# Minibinder variants against Burkholderia gladioli ClpB

The target was the chaperone ClpB from Burkholderia gladioli.

Target sequence: MTVLDANLSVPFAIARQPFRYVMTFHGQYTGNTLYYIDDLTIGSRYTVRGFDGETMLAASRGFYWRNELQAPIGQSGQAIYVGLDYGRVWGPQPIVLVGTQLAGAVIGVKGSVATRFGAYGYDLFAGMPVYKPSGFPTARITVGFQATAQF

Starting binder sequence: QKIKITFLFEFAGYDDDDGGPEIKRVKILIDIPDKNGEIKVIKYAFYSKNPKVLLKQLKDKLHKYFKDNKKVKKILYLLLKLLEKFLKIQ

This is the structural model for those sequences.
């Protein structure tokens, strides 16, 4: 199985306003049939956002491409962001899939701080589908909160 | 030697006519390194439509598992308090 992971984080400015573009790409390919545990799934927070994750698309080959535009809130370590994610899966059994592609959008606020006592972060987000196959069941909106503490 | 705790709450919802978004899942991941640098992962996932029931289940589990680890217990309590305010649970 071949796997490609790419990550990019680029600061820039428009009209003297600071922004940051963050991109995550994961692709995988195999010539062989995999057990379902090794399949790529899309349609959840860690793949294509904007879906409730109750039903996902899965196959042995595919990718997801996560794109995030962040606007920092001063120098507080917090940022407002918007995201647009796209993913596609395919494999030896494409005829059993409802479809092959998902696209979703997200908006959120996140922040983190590193201290002598630990690293702490949060992410408050809302998302919705932008594209899904006909008949693919998912909520109209997904809202969530993530908090992380490392010490 | 670092402990990592991740809380993830996800809600799926439509309109506000039933009192707000329905909770789809709550995940808690706790990564605990041992003396050899190997990581023990403690994982909880809860699925409930009622946020009050979900928070009670989380509190009970955290109390039972970590009553002997004051550091982890304090951090988890702080995260739970923030979550309660976010959910506006009364």
């Amino acid at each position: 199985m071949t796997v490609l992971d790419a990550n990019l984080s680029v600061p820039f400015a428009i009209a003297r306003q600071p922004f940051r573009y963050v991109m995550t790409f994961h692709g995988q390919y195999t010539g062989n049939t995999l057990y379902y545990i090794d399949d790529l799934t899309i349609g959840s927070r860690y793949t294509v956002r904007g879906f409730d994750g109750e039903t996902m698309l899965a196959a042995s080959r595919g990718f997801y491409w996560r794109n995030e535009l962040q606007a920092p809130i001063g120098q507080s370590g917090q940022a407002i962001y918007v995201g647009l994610d796209y993913g596609r899966v395919w494999g030896p059994q494409p005829i059993v899939l409802v479809g092959t592609q998902l696209a979703g959008a997200v908006i959120g606020v996140k922040g983190s701080v590193a201290t002598r006592f630990g690293a702490y972060g949060y992410d408050l987000f809302a998302g919705m589908p932008v594209y899904k196959p006909s008949g693919f069941p998912t909520a109209r909106i997904t809202v969530g909160f993530q908090a992380t503490a490392q010490f | 030697q670092k402990i990592k705790i991740t809380f993830l709450f996800e809600f799926a919802g439509y309109d506000d006519d039933d009192g707000g978004p329905e909770i789809k899942r709550v995940k808690i991941l706790i990564d605990i390194p041992d003396k050899n640098g190997e990581i023990k992962v403690i994982k909880y996932a809860f699925y409930s439509k009622n946020p009050k029931v979900l928070l009670k289940q989380l509190k009970d589990k955290l109390h039972k598992y970590f009553k002997d680890n004051k550091k982890v217990k304090k951090i988890l309590y702080l995260l739970l308090k923030l979550l309660e305010k976010f959910l506006k649970i009364q």

None of these binders was made or assayed; all structures and binding effects are predictions.

## 1. E10Q

E10Q was predicted to strengthen binding and was carried forward. In the binder's first strand, Glu10 had only grazed target Arg45, Phe125, Val143 and Gly144. Gln10 settled against target Phe125 and Thr142, and binder Phe7 gained contact with target Phe145. A neutral amide may be easier to bury beside an aromatic ring than a carboxylate.

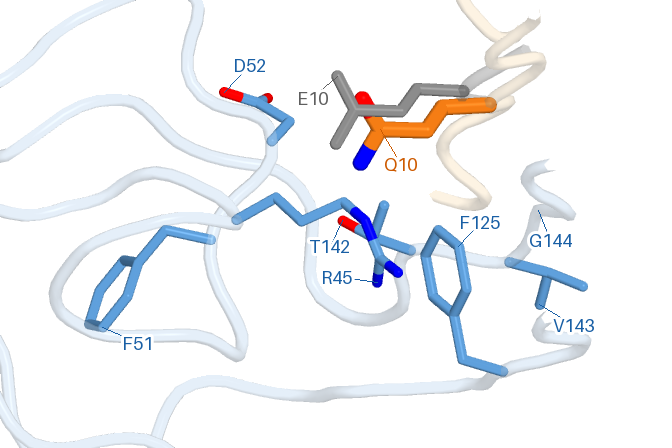
E10Q near target Arg45, Phe125 and Thr142, with the old side chain gray, the new one orange and target residues blue. Throughout, dashed lines are the polar contacts of just the one model drawn; only those that persist from model to model count as bonds in the text.

## 2. K2Q

K2Q came out behind the best design so far in the prediction and was dropped. Like the lysine in this binder loop, Gln2 lay against target Gln150 and Phe151, and it added a hydrogen bond to Gln150. The contacts did not explain the setback.

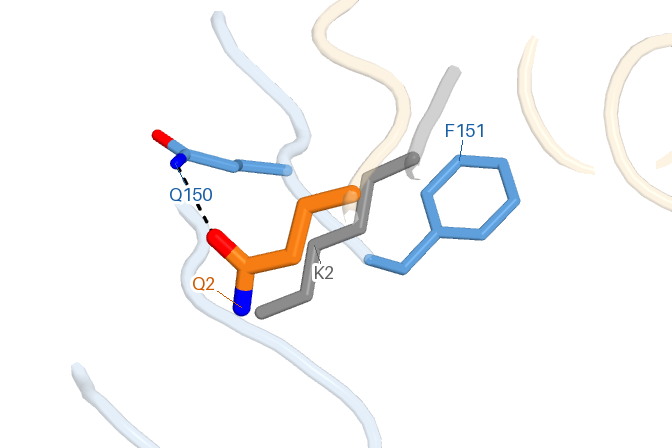
K2Q beside target Gln150 and Phe151.

## 3. I5F+K71V

I5F+K71V was predicted to be severely damaging and was discarded. Binder Ile5, in the first strand, had made a backbone hydrogen bond with target Ala149, and both it and Lys71 of the second helix had touched target Phe151. The variant could not be placed reliably on the target. Disturbed packing around Phe151 was a possible cause, but neither mutation could be blamed individually.

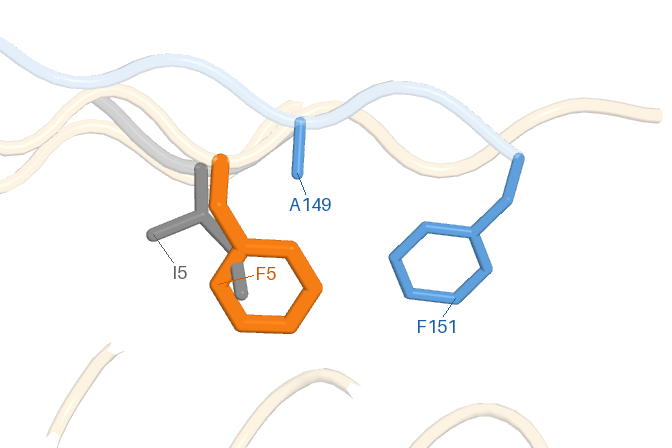
I5F with target Ala149 and Phe151.

## 4. D17G

D17G was predicted to be neutral and was not kept. Neither aspartate nor glycine in this binder loop made a lasting contact with the target, which probably explained why losing the charge mattered so little.

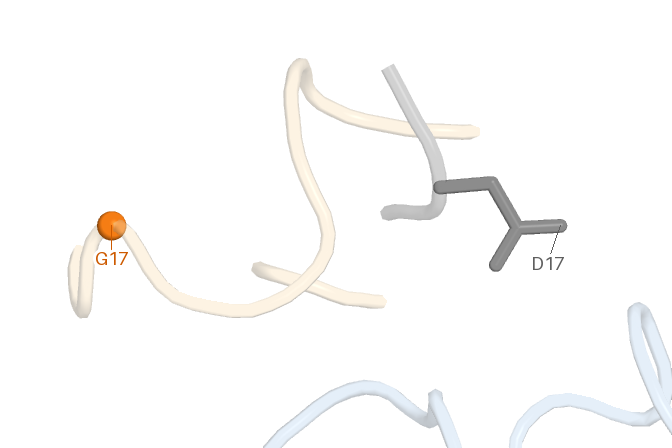
D17G, with the old binder overlaid on the new pose and no target residue near enough to draw.

## 5. K4R+K71R

With K4R+K71R, the modelled interface deteriorated, so both lysines stayed. Arg4 in the binder's first strand kept contact with target Gln150 and added Thr148, while binder Arg71 remained against target Phe151. However, binder Thr6 lost target Thr148, and binder Phe7 and Phe86 lost target Phe145. The substitutions preserved charge, but one or both apparently unsettled packing elsewhere.

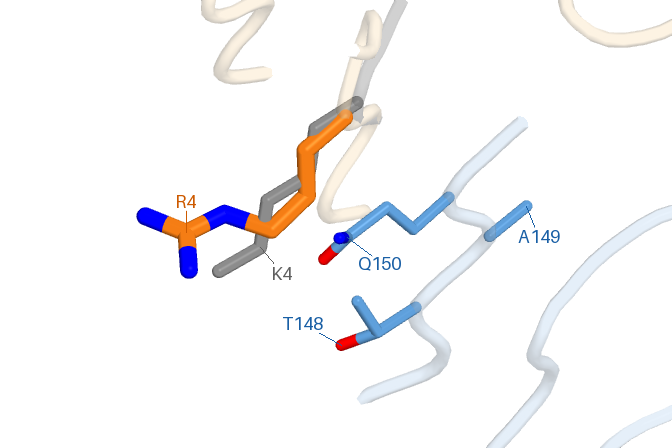
K4R alongside target Thr148, Ala149 and Gln150.

## 6. I5V

I5V was predicted to weaken binding and was set aside. Valine retained the backbone hydrogen bond with target Ala149 but no longer reached Phe151. Binder Lys4 gained target Thr148, whereas binder Thr6, Phe7 and Lys71 lost target Thr148, Phe145 and Phe151, respectively. Removing just a methyl group seemed to loosen the fit, suggesting that isoleucine's size and shape suited this site.

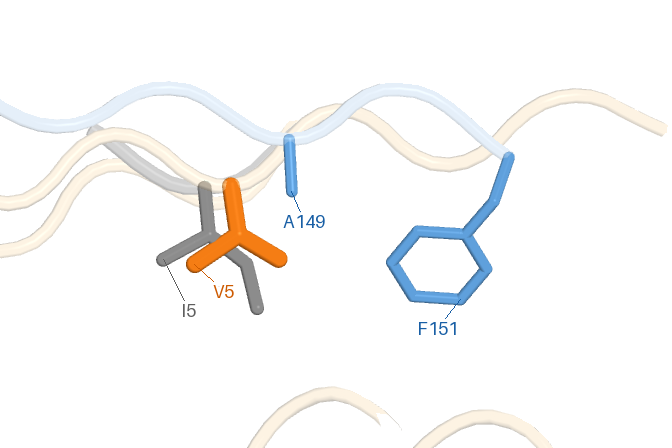
I5V next to target Ala149 and Phe151.

## 7. F9Y+Y14N

F9Y+Y14N came out far ahead in the prediction, and both mutations were carried forward. In the binder's first strand, Tyr9 kept phenylalanine's backbone hydrogen bond and packing with target Phe145. In the following loop, Tyr14 had rested on target Ala139, whereas Asn14 only brushed Thr138. The added hydroxyl or the smaller, polar loop residue might have helped, but the contacts neither accounted for so large a gain nor singled out either mutation.

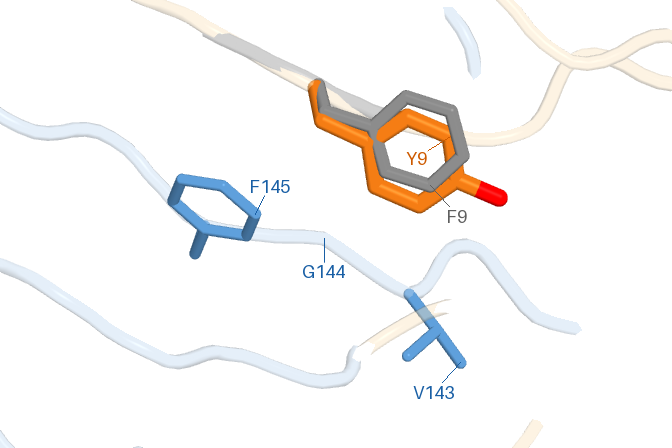
F9Y with target Val143, Gly144 and Phe145.

## 8. F7H+I75Q

F7H+I75Q was predicted to be strongly deleterious and was rejected. Binder His7 preserved the backbone hydrogen bond with target Ala147 but lost Phe7's packing against target Phe145, with which binder Leu83 also lost contact. In the second helix, Ile75 had touched target Ala149 and Phe151; Gln75 kept Phe151, left Ala149 and hydrogen-bonded to target Tyr120. The new polar contact probably could not repay the lost hydrophobic packing, although each mutation's share was unknown.

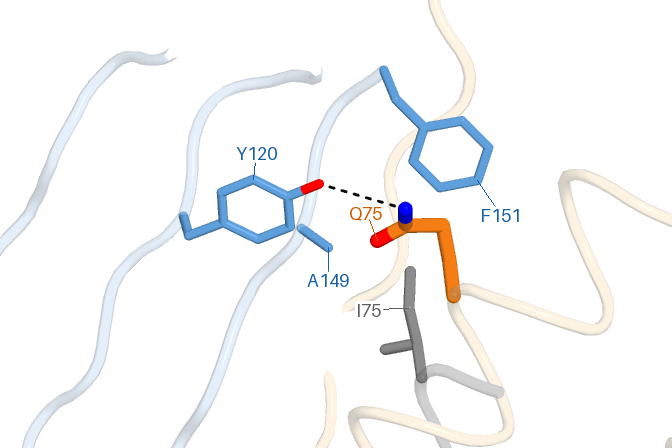
I75Q among target Tyr120, Ala149 and Phe151.

## 9. K4L

K4L was predicted to be tolerated, without an advantage, and was not adopted. Binder Lys4 had only skimmed target Ala149 and Gln150 in the best design so far, while Leu4 leaned on Gln150. Binder Lys71 gained a hydrogen bond to the backbone of target Phe117, and binder Val72 met target Phe151, but these additions brought no net benefit.

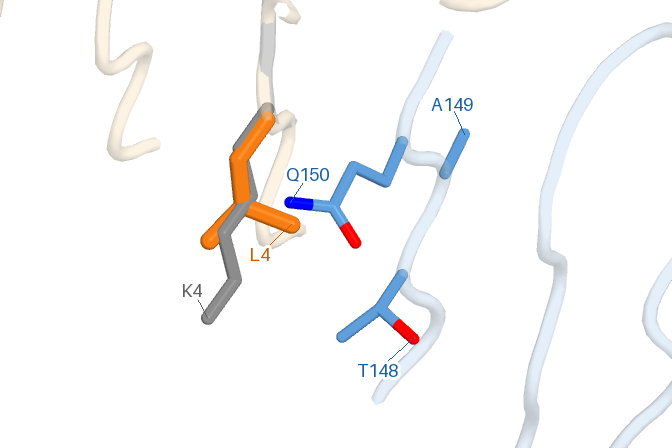
K4L near target Thr148, Ala149 and Gln150.

## 10. K4A+L82M

With K4A+L82M, the modelled interface deteriorated sharply, and neither mutation was kept. In the binder's second helix, Leu82's packing against target Phe145 gave way to glancing contacts from methionine. The binder also shifted: Ala4 lay against target Gln146 and Thr148, binder Ile3 switched its backbone pairing from target Phe151 to Ala149, and binder Gln1 took over Phe151. This slip in strand register may have caused the decline, but it could not be traced to either mutation alone.

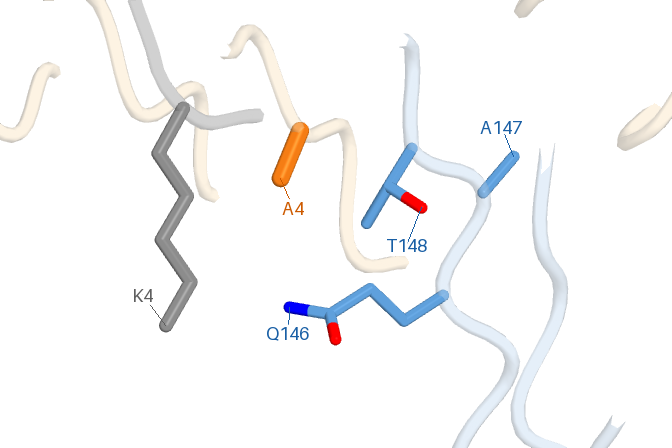
K4A with target Gln146, Ala147 and Thr148, with the old binder overlaid on the new pose.

## 11. L8V

L8V came out level in the prediction, and leucine stayed. From the binder's first strand, Leu8 had spanned target Arg45, Phe125 and Gln146, while the shorter valine reached only Gln146. Contact with Arg45 and Phe125 from this position therefore seemed dispensable.

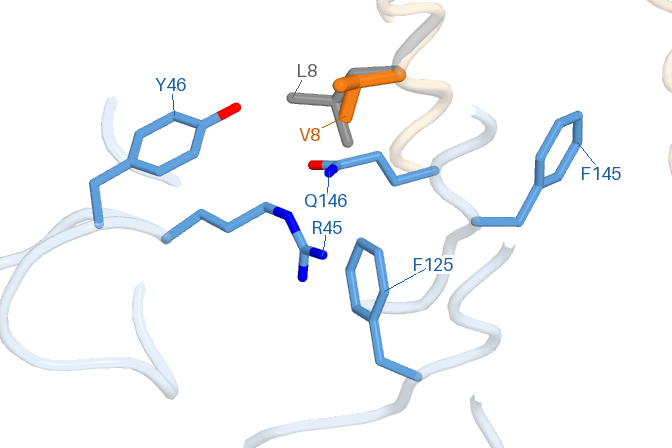
L8V near target Arg45, Phe125 and Gln146.

## 12. F11N

F11N was predicted to be beneficial and joined the best design so far. Phe11, late in the binder's first strand, had contributed a backbone hydrogen bond with target Val143. Asn11 kept it, touched target Thr142 and used its side chain to hydrogen-bond to the backbone of target Ile141 and Val143. Binder Ala12 also gained contact with target Asp52. The short amide probably helped by satisfying backbone groups that a phenyl ring could not.

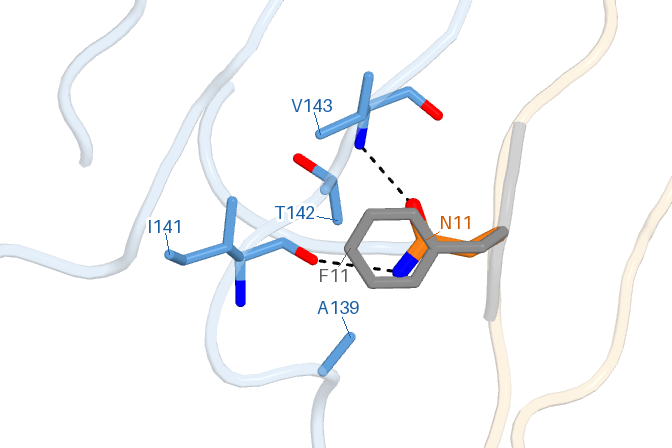
F11N beside target Ile141, Thr142 and Val143.

## 13. Y47L

Y47L left the modelled interface about as favorable as before and was not retained. Both side chains, on the binder's third strand, made only marginal contact with target Glu54, suggesting a peripheral position. Binder Gln10 gained a hydrogen bond to the backbone of target Asp52 without evident benefit.

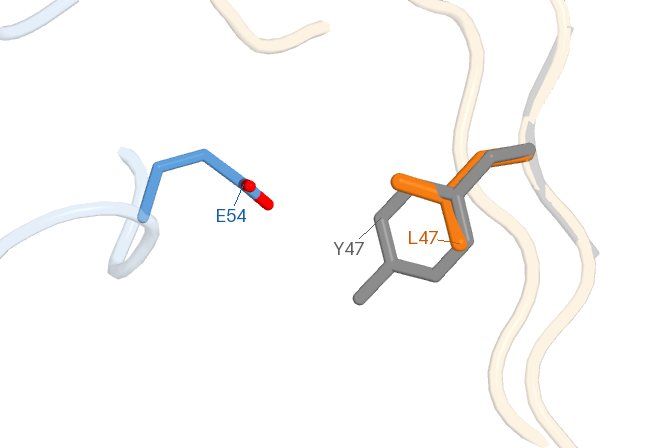
Y47L with target Glu54.

## 14. K4F

K4F was predicted to be neutral, so lysine remained. The ring rested on target Thr148 and Gln150, where binder Lys4 had hardly engaged the target. As with leucine, extra hydrophobic contact seemed to offer little against these polar side chains.

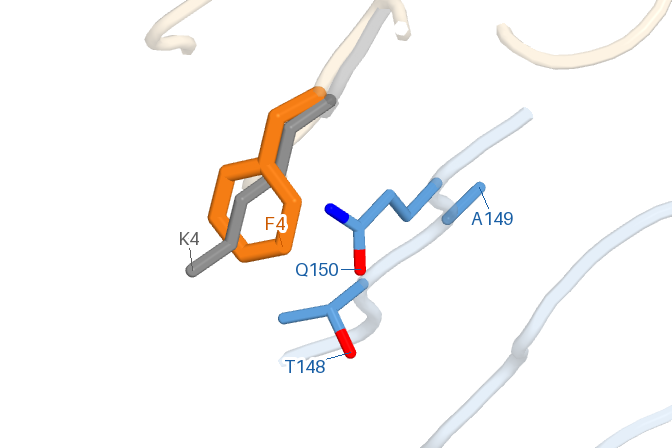
K4F alongside target Thr148, Ala149 and Gln150.

## 15. L8F

L8F came out even with the best design so far in the prediction and was not taken forward. Like leucine, binder Phe8 contacted target Arg45, Phe125 and Gln146. Binder Gln10 gained contact with target Thr142 and a hydrogen bond to the Asp52 backbone, while binder Leu79 lost target Ala147. Together with L8V, this suggested that position 8 accepted hydrophobic side chains of varied size.

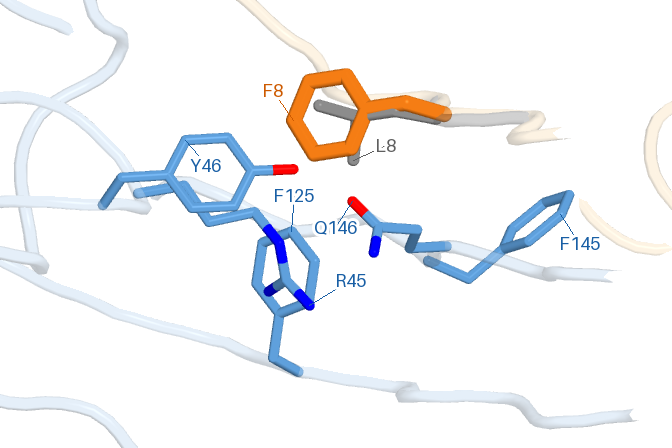
L8F among target Arg45, Phe125 and Gln146.

## 16. I42F+I75F

I42F+I75F was predicted to be tolerated but offered no gain, and both isoleucines stayed. Position 42, in the binder's third strand, had no persistent target contact in either form. Binder Phe75 kept target Ala149 and exchanged Phe151 for Tyr120 and Thr148, perhaps an even trade in packing. Binder Gln10 again hydrogen-bonded to the backbone of target Asp52.

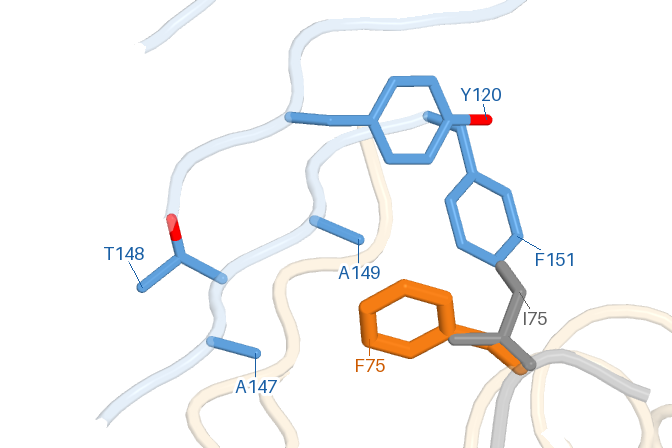
I75F near target Tyr120, Thr148, Ala149 and Phe151.

## 17. F7Y+Q90K

F7Y+Q90K was predicted to weaken binding and was dropped. Binder Tyr7 retained packing with target Phe145 and backbone pairing with Ala147, while the terminal Lys90 lost glutamine's faint contact with target Val143. Binder Gln10 gained the hydrogen bond to target Asp52 but lost Phe125, and binder Leu79 and Phe86 lost target Ala147 and Gly144, respectively. The hydroxyl might have disturbed nearby helix packing, though an effect of Lys90 could not be excluded.

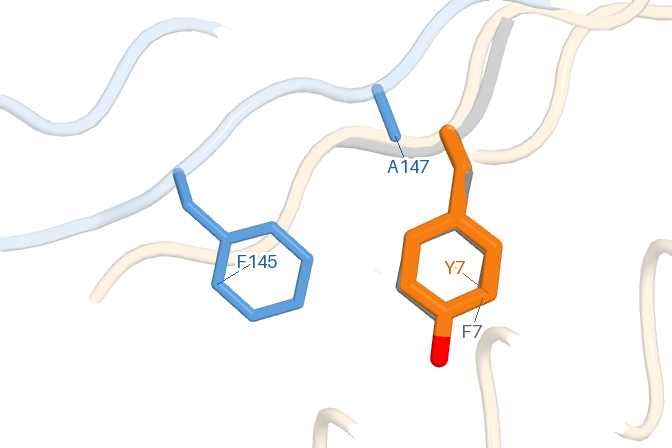
F7Y beside target Phe145 and Ala147.

## 18. F7D

F7D came out far behind in the prediction and was discarded. Binder Phe7 had lain against target Phe145 and paired with the backbone of Ala147; with aspartate, no reliable bound arrangement emerged. The likely cost was removing an aromatic ring and placing a charge against a hydrophobic surface, perhaps compounded by aspartate's low preference for strands.

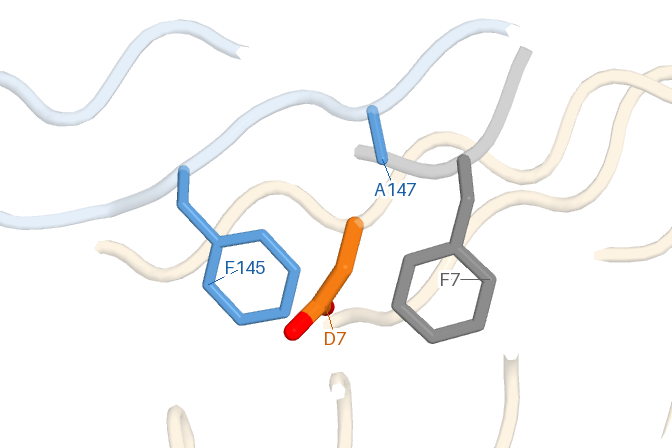
F7D with target Phe145 and Ala147, with the variant overlaid on the earlier design's pose.

## Final design and target preferences

The best design overall was variant 12, carrying F9Y+E10Q+F11N+Y14N. It came out far ahead of the starting binder in the prediction, with a confidently modelled interface.

Final binder sequence: QKIKITFLYQNAGNDDDDGGPEIKRVKILIDIPDKNGEIKVIKYAFYSKNPKVLLKQLKDKLHKYFKDNKKVKKILYLLLKLLEKFLKIQ

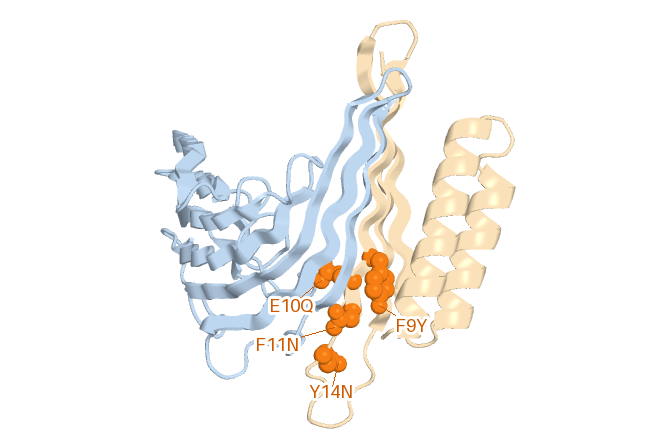
The final complex, with the target pale blue, the binder pale orange and side chains that differ from the start as orange spheres.

The predictions favored a binder strand paired with the target's last strand, with binder Ile3, Ile5, Phe7, Tyr9 and Asn11 bonded backbone to backbone with target Phe151, Ala149, Ala147, Phe145 and Val143, respectively. Hydrophobic packing accompanied this pairing: isoleucine at position 5 reached target Phe151, phenylalanine at 7 met target Phe145, and binder Ile75, Leu79, Leu82, Leu83 and Phe86 covered the same strand from the second helix. Binder Arg25 formed a salt bridge with target Glu54, though it was never varied.

Toward the end of the binder's first strand, the predictions favored neutral amides: glutamine at 10 against target Phe125, and asparagine at 11 to bond with the target backbone. Binder Tyr9 and Asn14 were supported only as a pair. Larger hydrophobic side chains at positions 4 and 8 brought no predicted gain.

The predictions argued against shortening binder Ile5, placing an acid at position 7 or replacing Lys2 with glutamine. They also disfavored making positions 7 and 75 polar together, and combinations that shifted the strand register or loosened the packing around target Phe145.